Student: The target is a response regulator from Gemmataceae, possibly just one domain of it: MARVLLIDDDPQIRTVCRLLLQCAGFTVTEASNGEEGLRVFGDQPAEVVLCDVFMPGQDGLELIRQLHRQFPEVRIIAMSGGAFAGSMDLLPVARRLGAAAILHKPFQVSEVLETIRRVLDTSTASR

The starting binder is a nanobody: QVKLQQSGGGLVQPGGSLRLSCAASESIDSFLAIGWYRQAPGNQRELVATIVGEDFINYADSVKGRFTISRDNAKNTVYLQMNNLEPGDTAVYYCNLLLLLGSFTVLDYWGQGTQVTVSS

The predicted pose of the binder on its target:
């Protein structure tokens, strides 16, 4: 059973995503920022990290960089949306820092689950 | 208020089959998740099979290849087809529906439970 670490500063989004992931058979841990995310990951390592890159203080991009450098096996899905999706798209930067996949908010329930399945299947292939 | 009416279940020999039904009192064209859980005496309720969103289906490892979840939206009904039943499948089976109202309100509905007994 795969573990997903969900990192988003919006508690309402975290609750809906947690319930959806639990119904899909995942074990879920949560954090509201990058510092908490690193601590929670250290205590309960996850196979997938679902991280909002537009959290206050740019914690999301730095978290992606740190997790990818320290734990190259972990699959990181970067999310973005809202007011920060202006003329500069930070998702290409997240990809360069090591994100395995990108999700734009608002996203469909099926899109989240299919993306997680895809990144898990890729991580178990001989690559 | 959604009511979930379960039917099916009963006593069956090992290797047998049963089909559980769960009929919702209102349309289920939009839900976060719907599916089946089970609880044997002395154990916690565990996930058996779920449909999440429109088409994501998940099965517990212990039932993969033996159980199939499906739905009929015209009848507002979800089904669990259980094949090659084993004594370890003996439990009370519960239908569960999660609805998302608006952006953030989750409503959680449970059926009354249906006993499935696989005799040794």
């Amino acid at each position: 059973m795969a573990r997903v670490l969900l990192i988003d500063d919006d508690p309402q989004i975290r609750t809906v995503c947690r319930l959806l992931l639990q119904c899909a058979g995942f074990t879920v841990t949560e954090a509201s920022n990058g510092e908490e995310g690193l601590r929670v990951f250290g205590d309960q390592p996850a196979e997938v990290v679902l991280c909002d890159v537009f959290m206050p203080g740019q914690d999301g991009l730095e978290l992606i960089r740190q997790l990818h450098r320290q734990f190259p096996e972990v699959r990181i899905i970067a999310m973005s949306g809202g007011a920060f999706a202006g003329s500069m798209d930070l998702l290409p930067v997240a990809r360069r820092l090591g994100a395995a996949a990108i999700l734009h908010k608002p996203f469909q329930v099926s899109e989240v689950l299919e993306t997680i399945r895809r990144v898990l299947d890729t991580s178990t292939a001989s690559r | 208020q959604v009511k979930l009416q379960q039917s099916g279940g009963g006593l069956v020999q090992p290797g047998g089959s049963l089909r559980l039904s769960c009929a919702a009192s209102e349309s289920i064209d939009s839900f976060l998740a719907i599916g089946w859980y089970r609880q044997a005496p002395g154990n916690q309720r565990e996930l058996v099979a779920t449909i999440v969103g429109e088409d994501f289906i998940n099965y517990a490892d212990s039932v993969k290849g033996r159980f199939t979840i499906s739905r009929d939206n015209a009848k507002n009904t979800v089904y669990l087809q259980m094949n090659n039943l084993e004594p370890g499948d003996t439990a009370v089976y519960y239908c569960n529906l999660l609805l998302l109202l608006g952006s953030f309100t989750v409503l959680d509905y449970w059926g009354q439970g249906t006993q499935v007994t696989v005799s040794s």

Where do they meet?

Tutor: Mostly on a hydrophobic, helical face of the target, spanning Gln12 to Ala24 and including Leu113 and Arg117. Numbering runs sequentially along each chain, without an antibody scheme. The binder's CDR2 gathers around target Cys23 and Ala24, its CDR1 meets Leu20, and its CDR3 covers Gln12, Ile13, Val16 and Leu19. Every structure and every shift in binding here is computed, with no measurement to confirm it. Each trial modifies the best design so far, the incumbent, and is compared with it.

Student: What does Leu100Phe do in the binder's CDR3?

Tutor: Predicted affinity decreases. Leu100 rests against target Val16, whereas the phenylalanine variant has no reliable placement on the target. A rigid ring may fit poorly where a smaller, branched side chain sits. The starting design remains the incumbent.

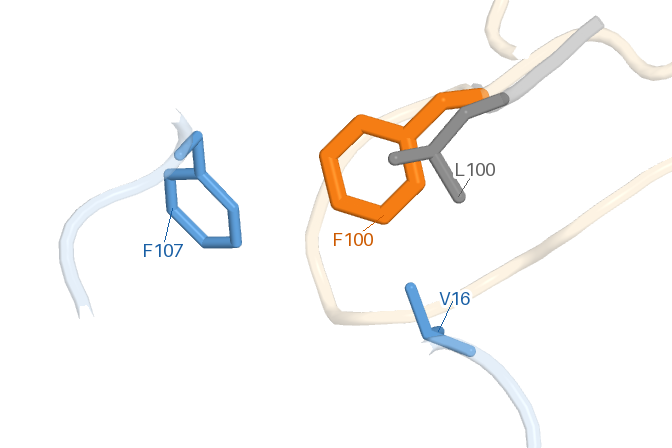
Leu100Phe near target Val16 and Phe107, with the old side chain gray, the new one orange and target residues blue, as in all close-ups. Dashes in these pictures mark polar contacts in a single prediction; the discussion ignores those that don't recur across predictions.

Student: And Val52Asp, in CDR2?

Tutor: The predicted effect is strongly negative, so valine stays. It nestles among target Cys23, Ala24 and Leu113, and with aspartate the binding arrangement becomes uncertain. Burying a charge among those nonpolar groups would probably cost it its water without supplying a partner.

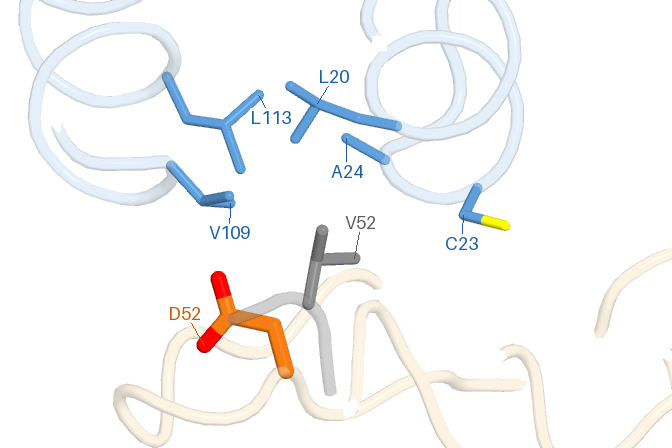
Val52Asp laid onto the earlier design's pose, with target Leu20, Cys23, Ala24, Val109 and Leu113.

Student: How does Leu100Trp fare?

Tutor: It is predicted to bind far more weakly. Leucine's contact with target Val16 gives way to a complex that cannot be modelled with confidence. Tryptophan is bigger than phenylalanine and does more harm, which suggests limited room. Leu100 is kept.

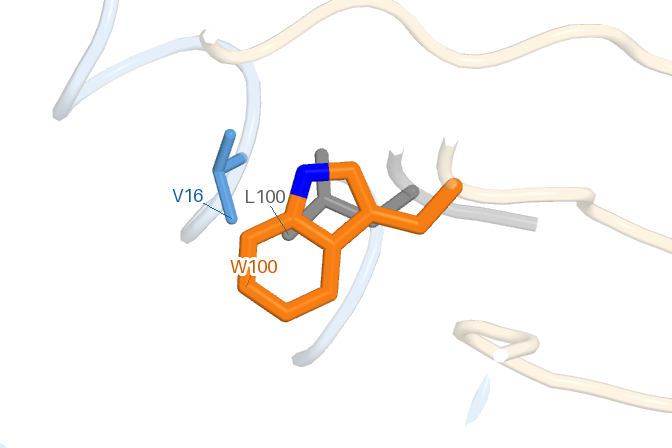
Leu100Trp beside target Val16.

Student: What about Phe104Tyr in CDR3?

Tutor: The modelled interface improves, and this becomes the incumbent. Phenylalanine lies against target Gln12 and Ile13, while tyrosine lies against Ile13 and Val16. The binder's Asn58 also gains a hydrogen bond to the backbone of target Cys23. Tyrosine adds only a hydroxyl, so the benefit may come from the ring settling on a more hydrophobic spot, along with small adjustments elsewhere.

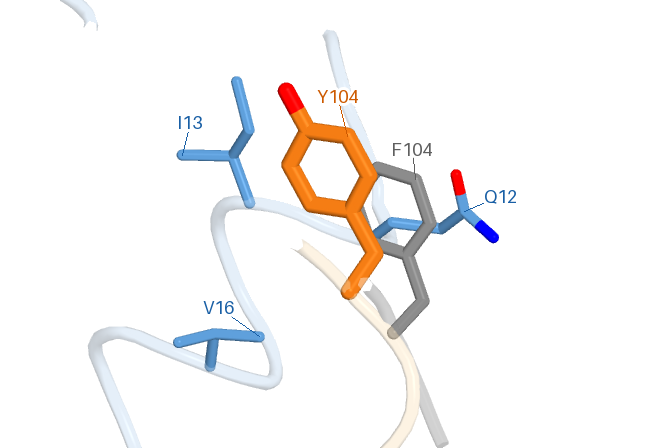
Phe104Tyr with target Gln12, Ile13 and Val16.

Student: What happens with Leu32Trp in CDR1?

Tutor: Predicted affinity decreases sharply, and the change is dropped. In the incumbent, Leu32 touches target Leu20 and Val109, bridging separate helical stretches. Tryptophan yields no dependable model of the complex, perhaps because its double ring is too broad for that space.

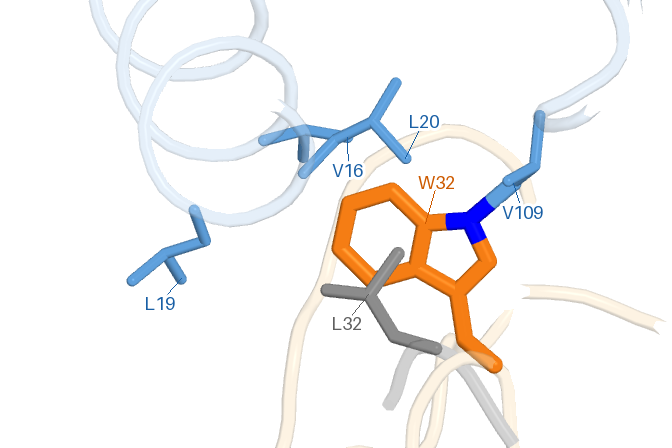
Leu32Trp among target Val16, Leu19, Leu20 and Val109.

Student: And Val52Tyr?

Tutor: The modelled interface deteriorates badly. Valine's fit against target Cys23, Ala24 and Leu113 is replaced by an uncertain placement of the binder. Aspartate presumably brings a problem of charge and tyrosine one of size. The incumbent is unchanged.

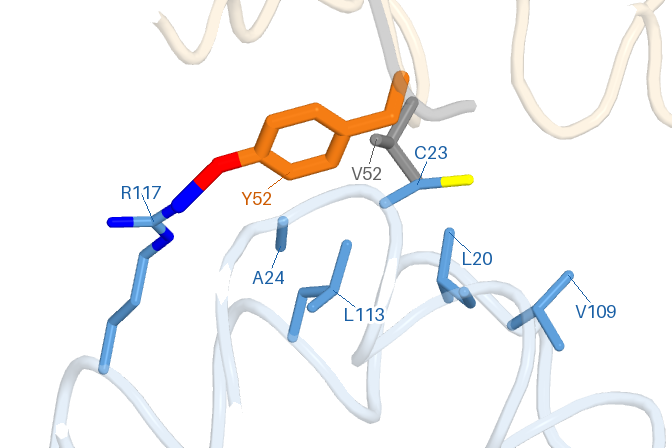
Val52Tyr with target Leu20, Cys23, Ala24, Val109, Leu113 and Arg117.

Student: What is the result of Leu32Tyr?

Tutor: This variant is predicted to bind much more weakly, so Leu32 remains. Where leucine meets target Leu20 and Val109, tyrosine gives no trustworthy arrangement to inspect. Both aromatic replacements do poorly, suggesting that this hydrophobic spot prefers a compact aliphatic shape.

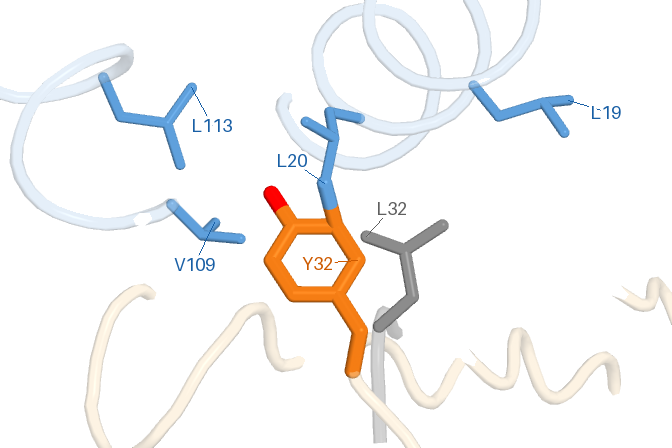
Leu32Tyr near target Leu19, Leu20, Val109 and Leu113.

Student: Val52Ile adds a single carbon. What does that do?

Tutor: The predicted effect is strongly negative, and valine is retained. Isoleucine still touches target Cys23, Ala24 and Leu113, and the binder's Val106 even gains contact with target Val16, so the contacts do not explain the loss. Taken with aspartate and tyrosine, it suggests a position that needs to be both small and nonpolar.

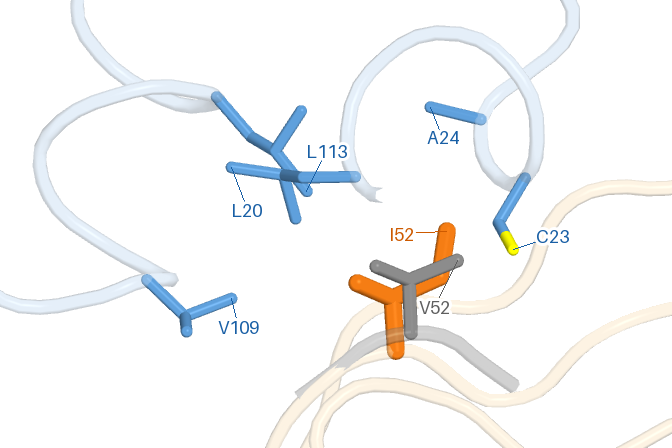
Val52Ile among target Leu20, Cys23, Ala24, Val109 and Leu113.

Student: How about Ser103Thr in CDR3?

Tutor: Predicted affinity is essentially unchanged, and the incumbent stands. Serine only grazes target Val16, and threonine only grazes Pro106. Neither side chain engages the target much, which probably leaves the extra methyl group little to contribute.

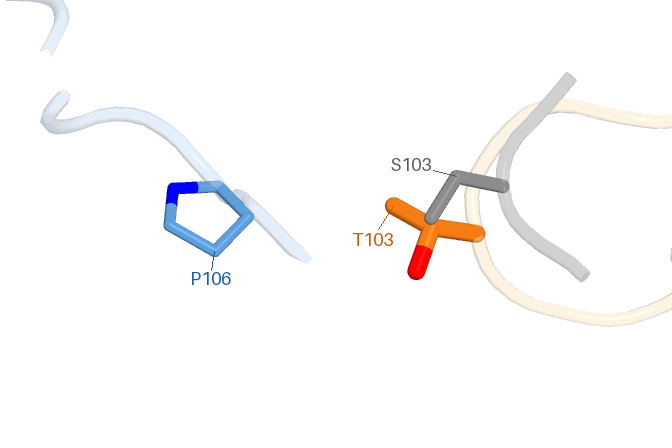
Ser103Thr beside target Pro106.

Student: And Thr50Phe in CDR2?

Tutor: The modelled interface deteriorates, so threonine stays. Thr50 forms a hydrogen bond to the backbone of target Cys23. Phenylalanine leans on that residue, but its ring cannot make the same bond. Although the binder's Val106 picks up target Val16, the added nonpolar contact apparently does not repay the lost polar one.

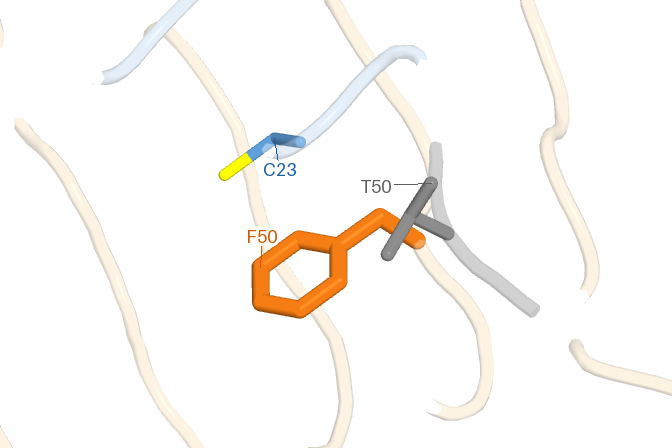
Thr50Phe beside target Cys23.

Student: What does Phe56Leu do in that same loop?

Tutor: It brings a large decrease in predicted affinity and is discarded. Phe56 spans target Ala24, Leu113 and Arg117, while the leucine variant has no convincing bound position. A broad, flat ring can cover nonpolar groups and lie along an arginine side chain, so leucine may offer too little surface.

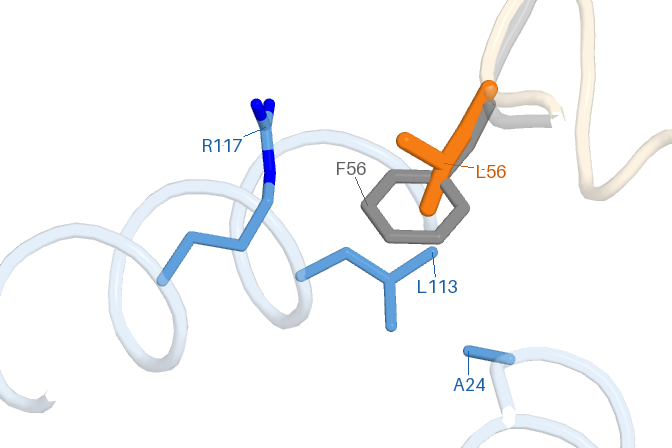
Phe56Leu with target Ala24, Leu113 and Arg117.

Student: What about Gly53Ile, also in CDR2?

Tutor: The design is predicted to bind more tightly and becomes the incumbent, keeping Tyr104. Glycine just brushes target Val109, whereas isoleucine reaches Leu20 and Ser110, plausibly filling vacant space. Other binder residues adjust too: Leu32 gains target Val16, Leu100 gains Val109, and Tyr104 forms a hydrogen bond to the backbone of Phe107, although Val52 loses Leu113. The benefit may therefore be spread across the interface.

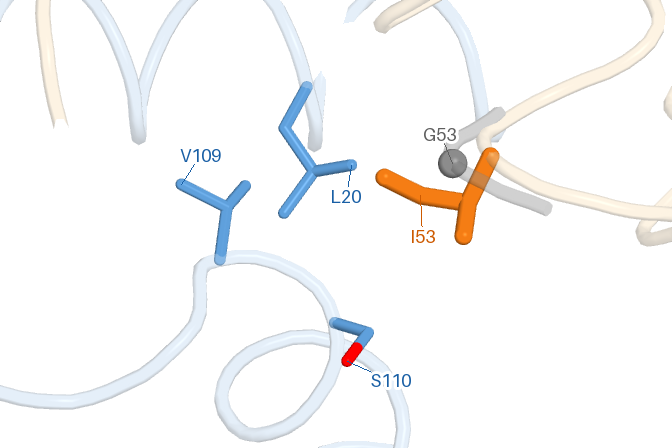
Gly53Ile with target Leu20, Val109 and Ser110.

Student: And Ser103Gly?

Tutor: The predicted effect is positive, so Gly103 joins Ile53 and Tyr104 in the incumbent. Serine now makes only glancing contact with target Val109, while glycine forms a hydrogen bond to Gln12 through its own backbone. Glycine allows backbone angles that serine and threonine disfavor, which may let the loop settle more comfortably.

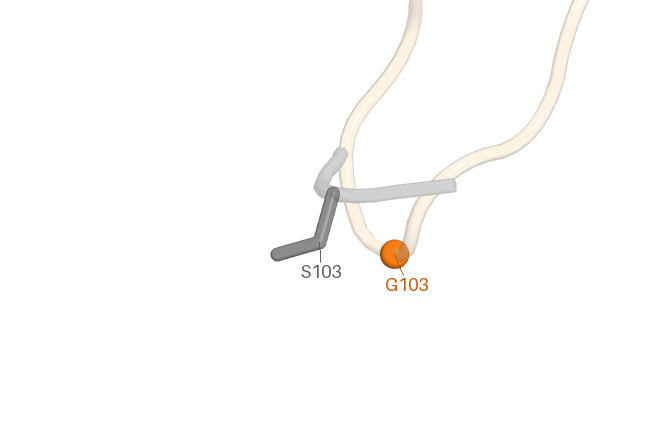
Ser103Gly, with no target residue close enough to be drawn.

Student: What happens with Tyr104Phe, restoring the starting residue?

Tutor: Predicted affinity decreases, and tyrosine is kept. Tyr104 by now contacts target Ile13, Val16, Phe107 and Val109, besides its hydrogen bond to the Phe107 backbone. Phenylalanine retains only Val16 and Val109. The binder's Leu32 and Val106 also lose target Val16, though Leu100 gains it. The hydroxyl seems to help hold the ring in place.

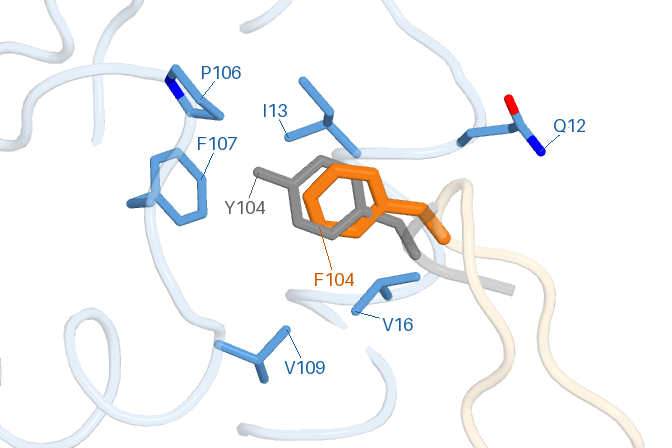
Tyr104Phe with target Gln12, Ile13, Val16, Pro106, Phe107 and Val109.

Student: And Tyr104Trp?

Tutor: It is predicted to bind more weakly, so the incumbent holds. Tryptophan touches the same target residues as tyrosine, adds Gln12 and Cys17, and bonds to Gln12 through its backbone. However, the hydrogen bond to target Phe107 disappears, as does the one between binder Gly103 and target Gln12. Wider coverage apparently cannot replace a well-placed polar group.

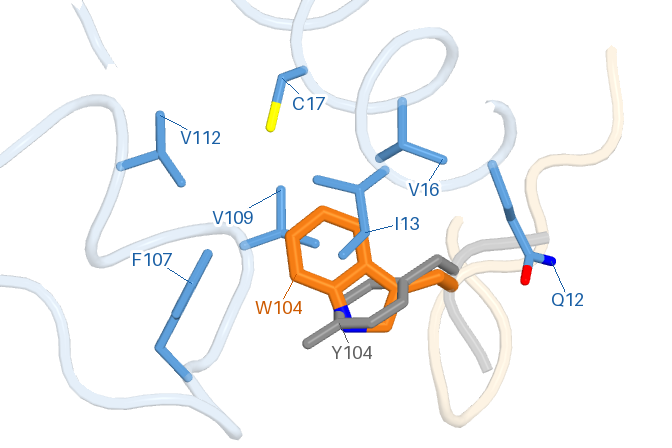
Tyr104Trp with target Gln12, Ile13, Val16, Cys17, Phe107, Val109 and Val112.

Student: How does Tyr104Gly compare?

Tutor: The modelled interface deteriorates severely, and Tyr104 stays. Glycine gives up both the ring's packing and the bond to target Phe107, merely skimming Gln12 and Val16. The binder's Leu32 loses target Val16 and Leu19, and Gly103 loses its bond to Gln12, while Leu100 gains Val16. Since the other aromatics cost less, the ring probably supplies the main support and the hydroxyl refines it.

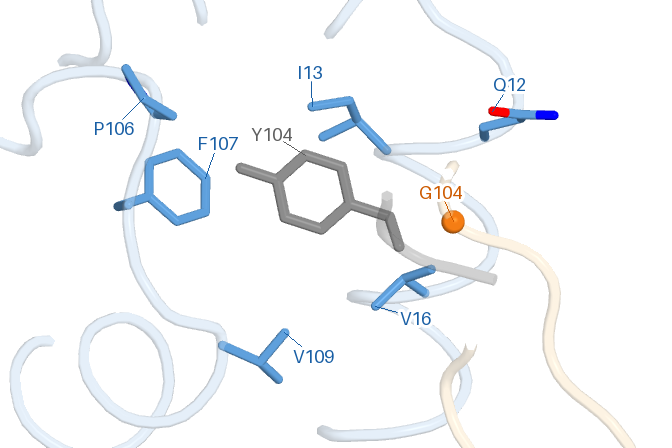
Tyr104Gly with target Gln12, Ile13, Val16, Pro106, Phe107 and Val109.

Student: What does Thr105Asn do in CDR3?

Tutor: The predicted effect is about neutral, and threonine is retained. Either residue forms a hydrogen bond to target Gln12. The binder's Gly103 loses its own bond to Gln12 at no evident cost, so that bond alone may not explain the advantage of glycine.

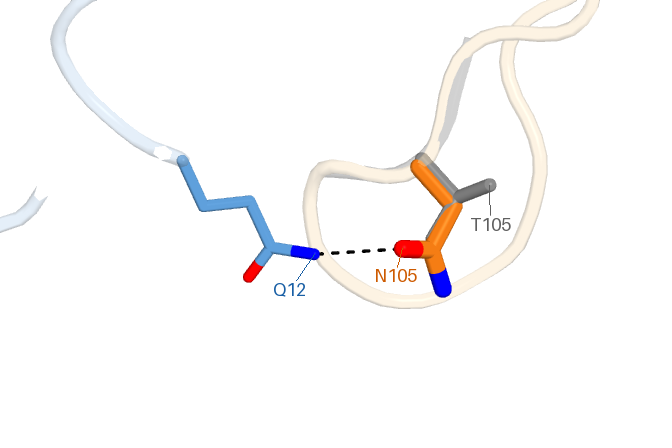
Thr105Asn beside target Gln12.

Student: Which design comes out best overall?

Tutor: Gly53Ile+Ser103Gly+Phe104Tyr, which is predicted to bind far more tightly than the starting design and has a confidently modelled interface. Its sequence is: QVKLQQSGGGLVQPGGSLRLSCAASESIDSFLAIGWYRQAPGNQRELVATIVIEDFINYADSVKGRFTISRDNAKNTVYLQMNNLEPGDTAVYYCNLLLLLGGYTVLDYWGQGTQVTVSS

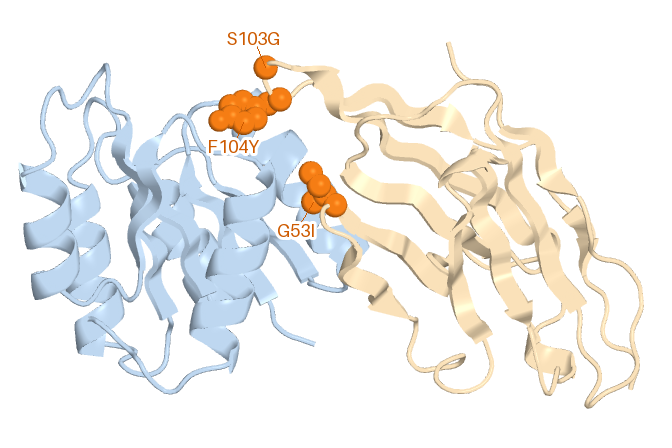
The whole final complex, with the target pale blue, the binder pale orange and the side chains that differ from the start as orange spheres.

Student: So what does this target want from a binder?

Tutor: The predictions favor closely fitted hydrophobic side chains, supported by hydrogen bonds to the target's backbone. In CDR3, they favor tyrosine at 104, covering target Ile13, Val16, Phe107 and Val109 and bonding to the Phe107 backbone. Beside it, glycine does best at 103, and either threonine or asparagine at 105 serves target Gln12.

In CDR2, they favor threonine at 50 for the backbone of target Cys23, which binder Asn58 also engages. Valine suits 52, against target Cys23 and Ala24; isoleucine suits 53, against Leu20 and Ser110; and phenylalanine suits 56, across Ala24, Leu113 and Arg117. Leucine is preferred at binder 32, over target Val16, Leu19 and Leu20, and at binder 100, next to target Val109.

They argue against aromatics at binder 32 and 100, charge or extra bulk at 52, trading the ring at 56 for leucine, and giving up the hydroxyl at 50 or 104. Binder Glu54 also sits near the like-charged target Glu114, a possible repulsion that no trial tests.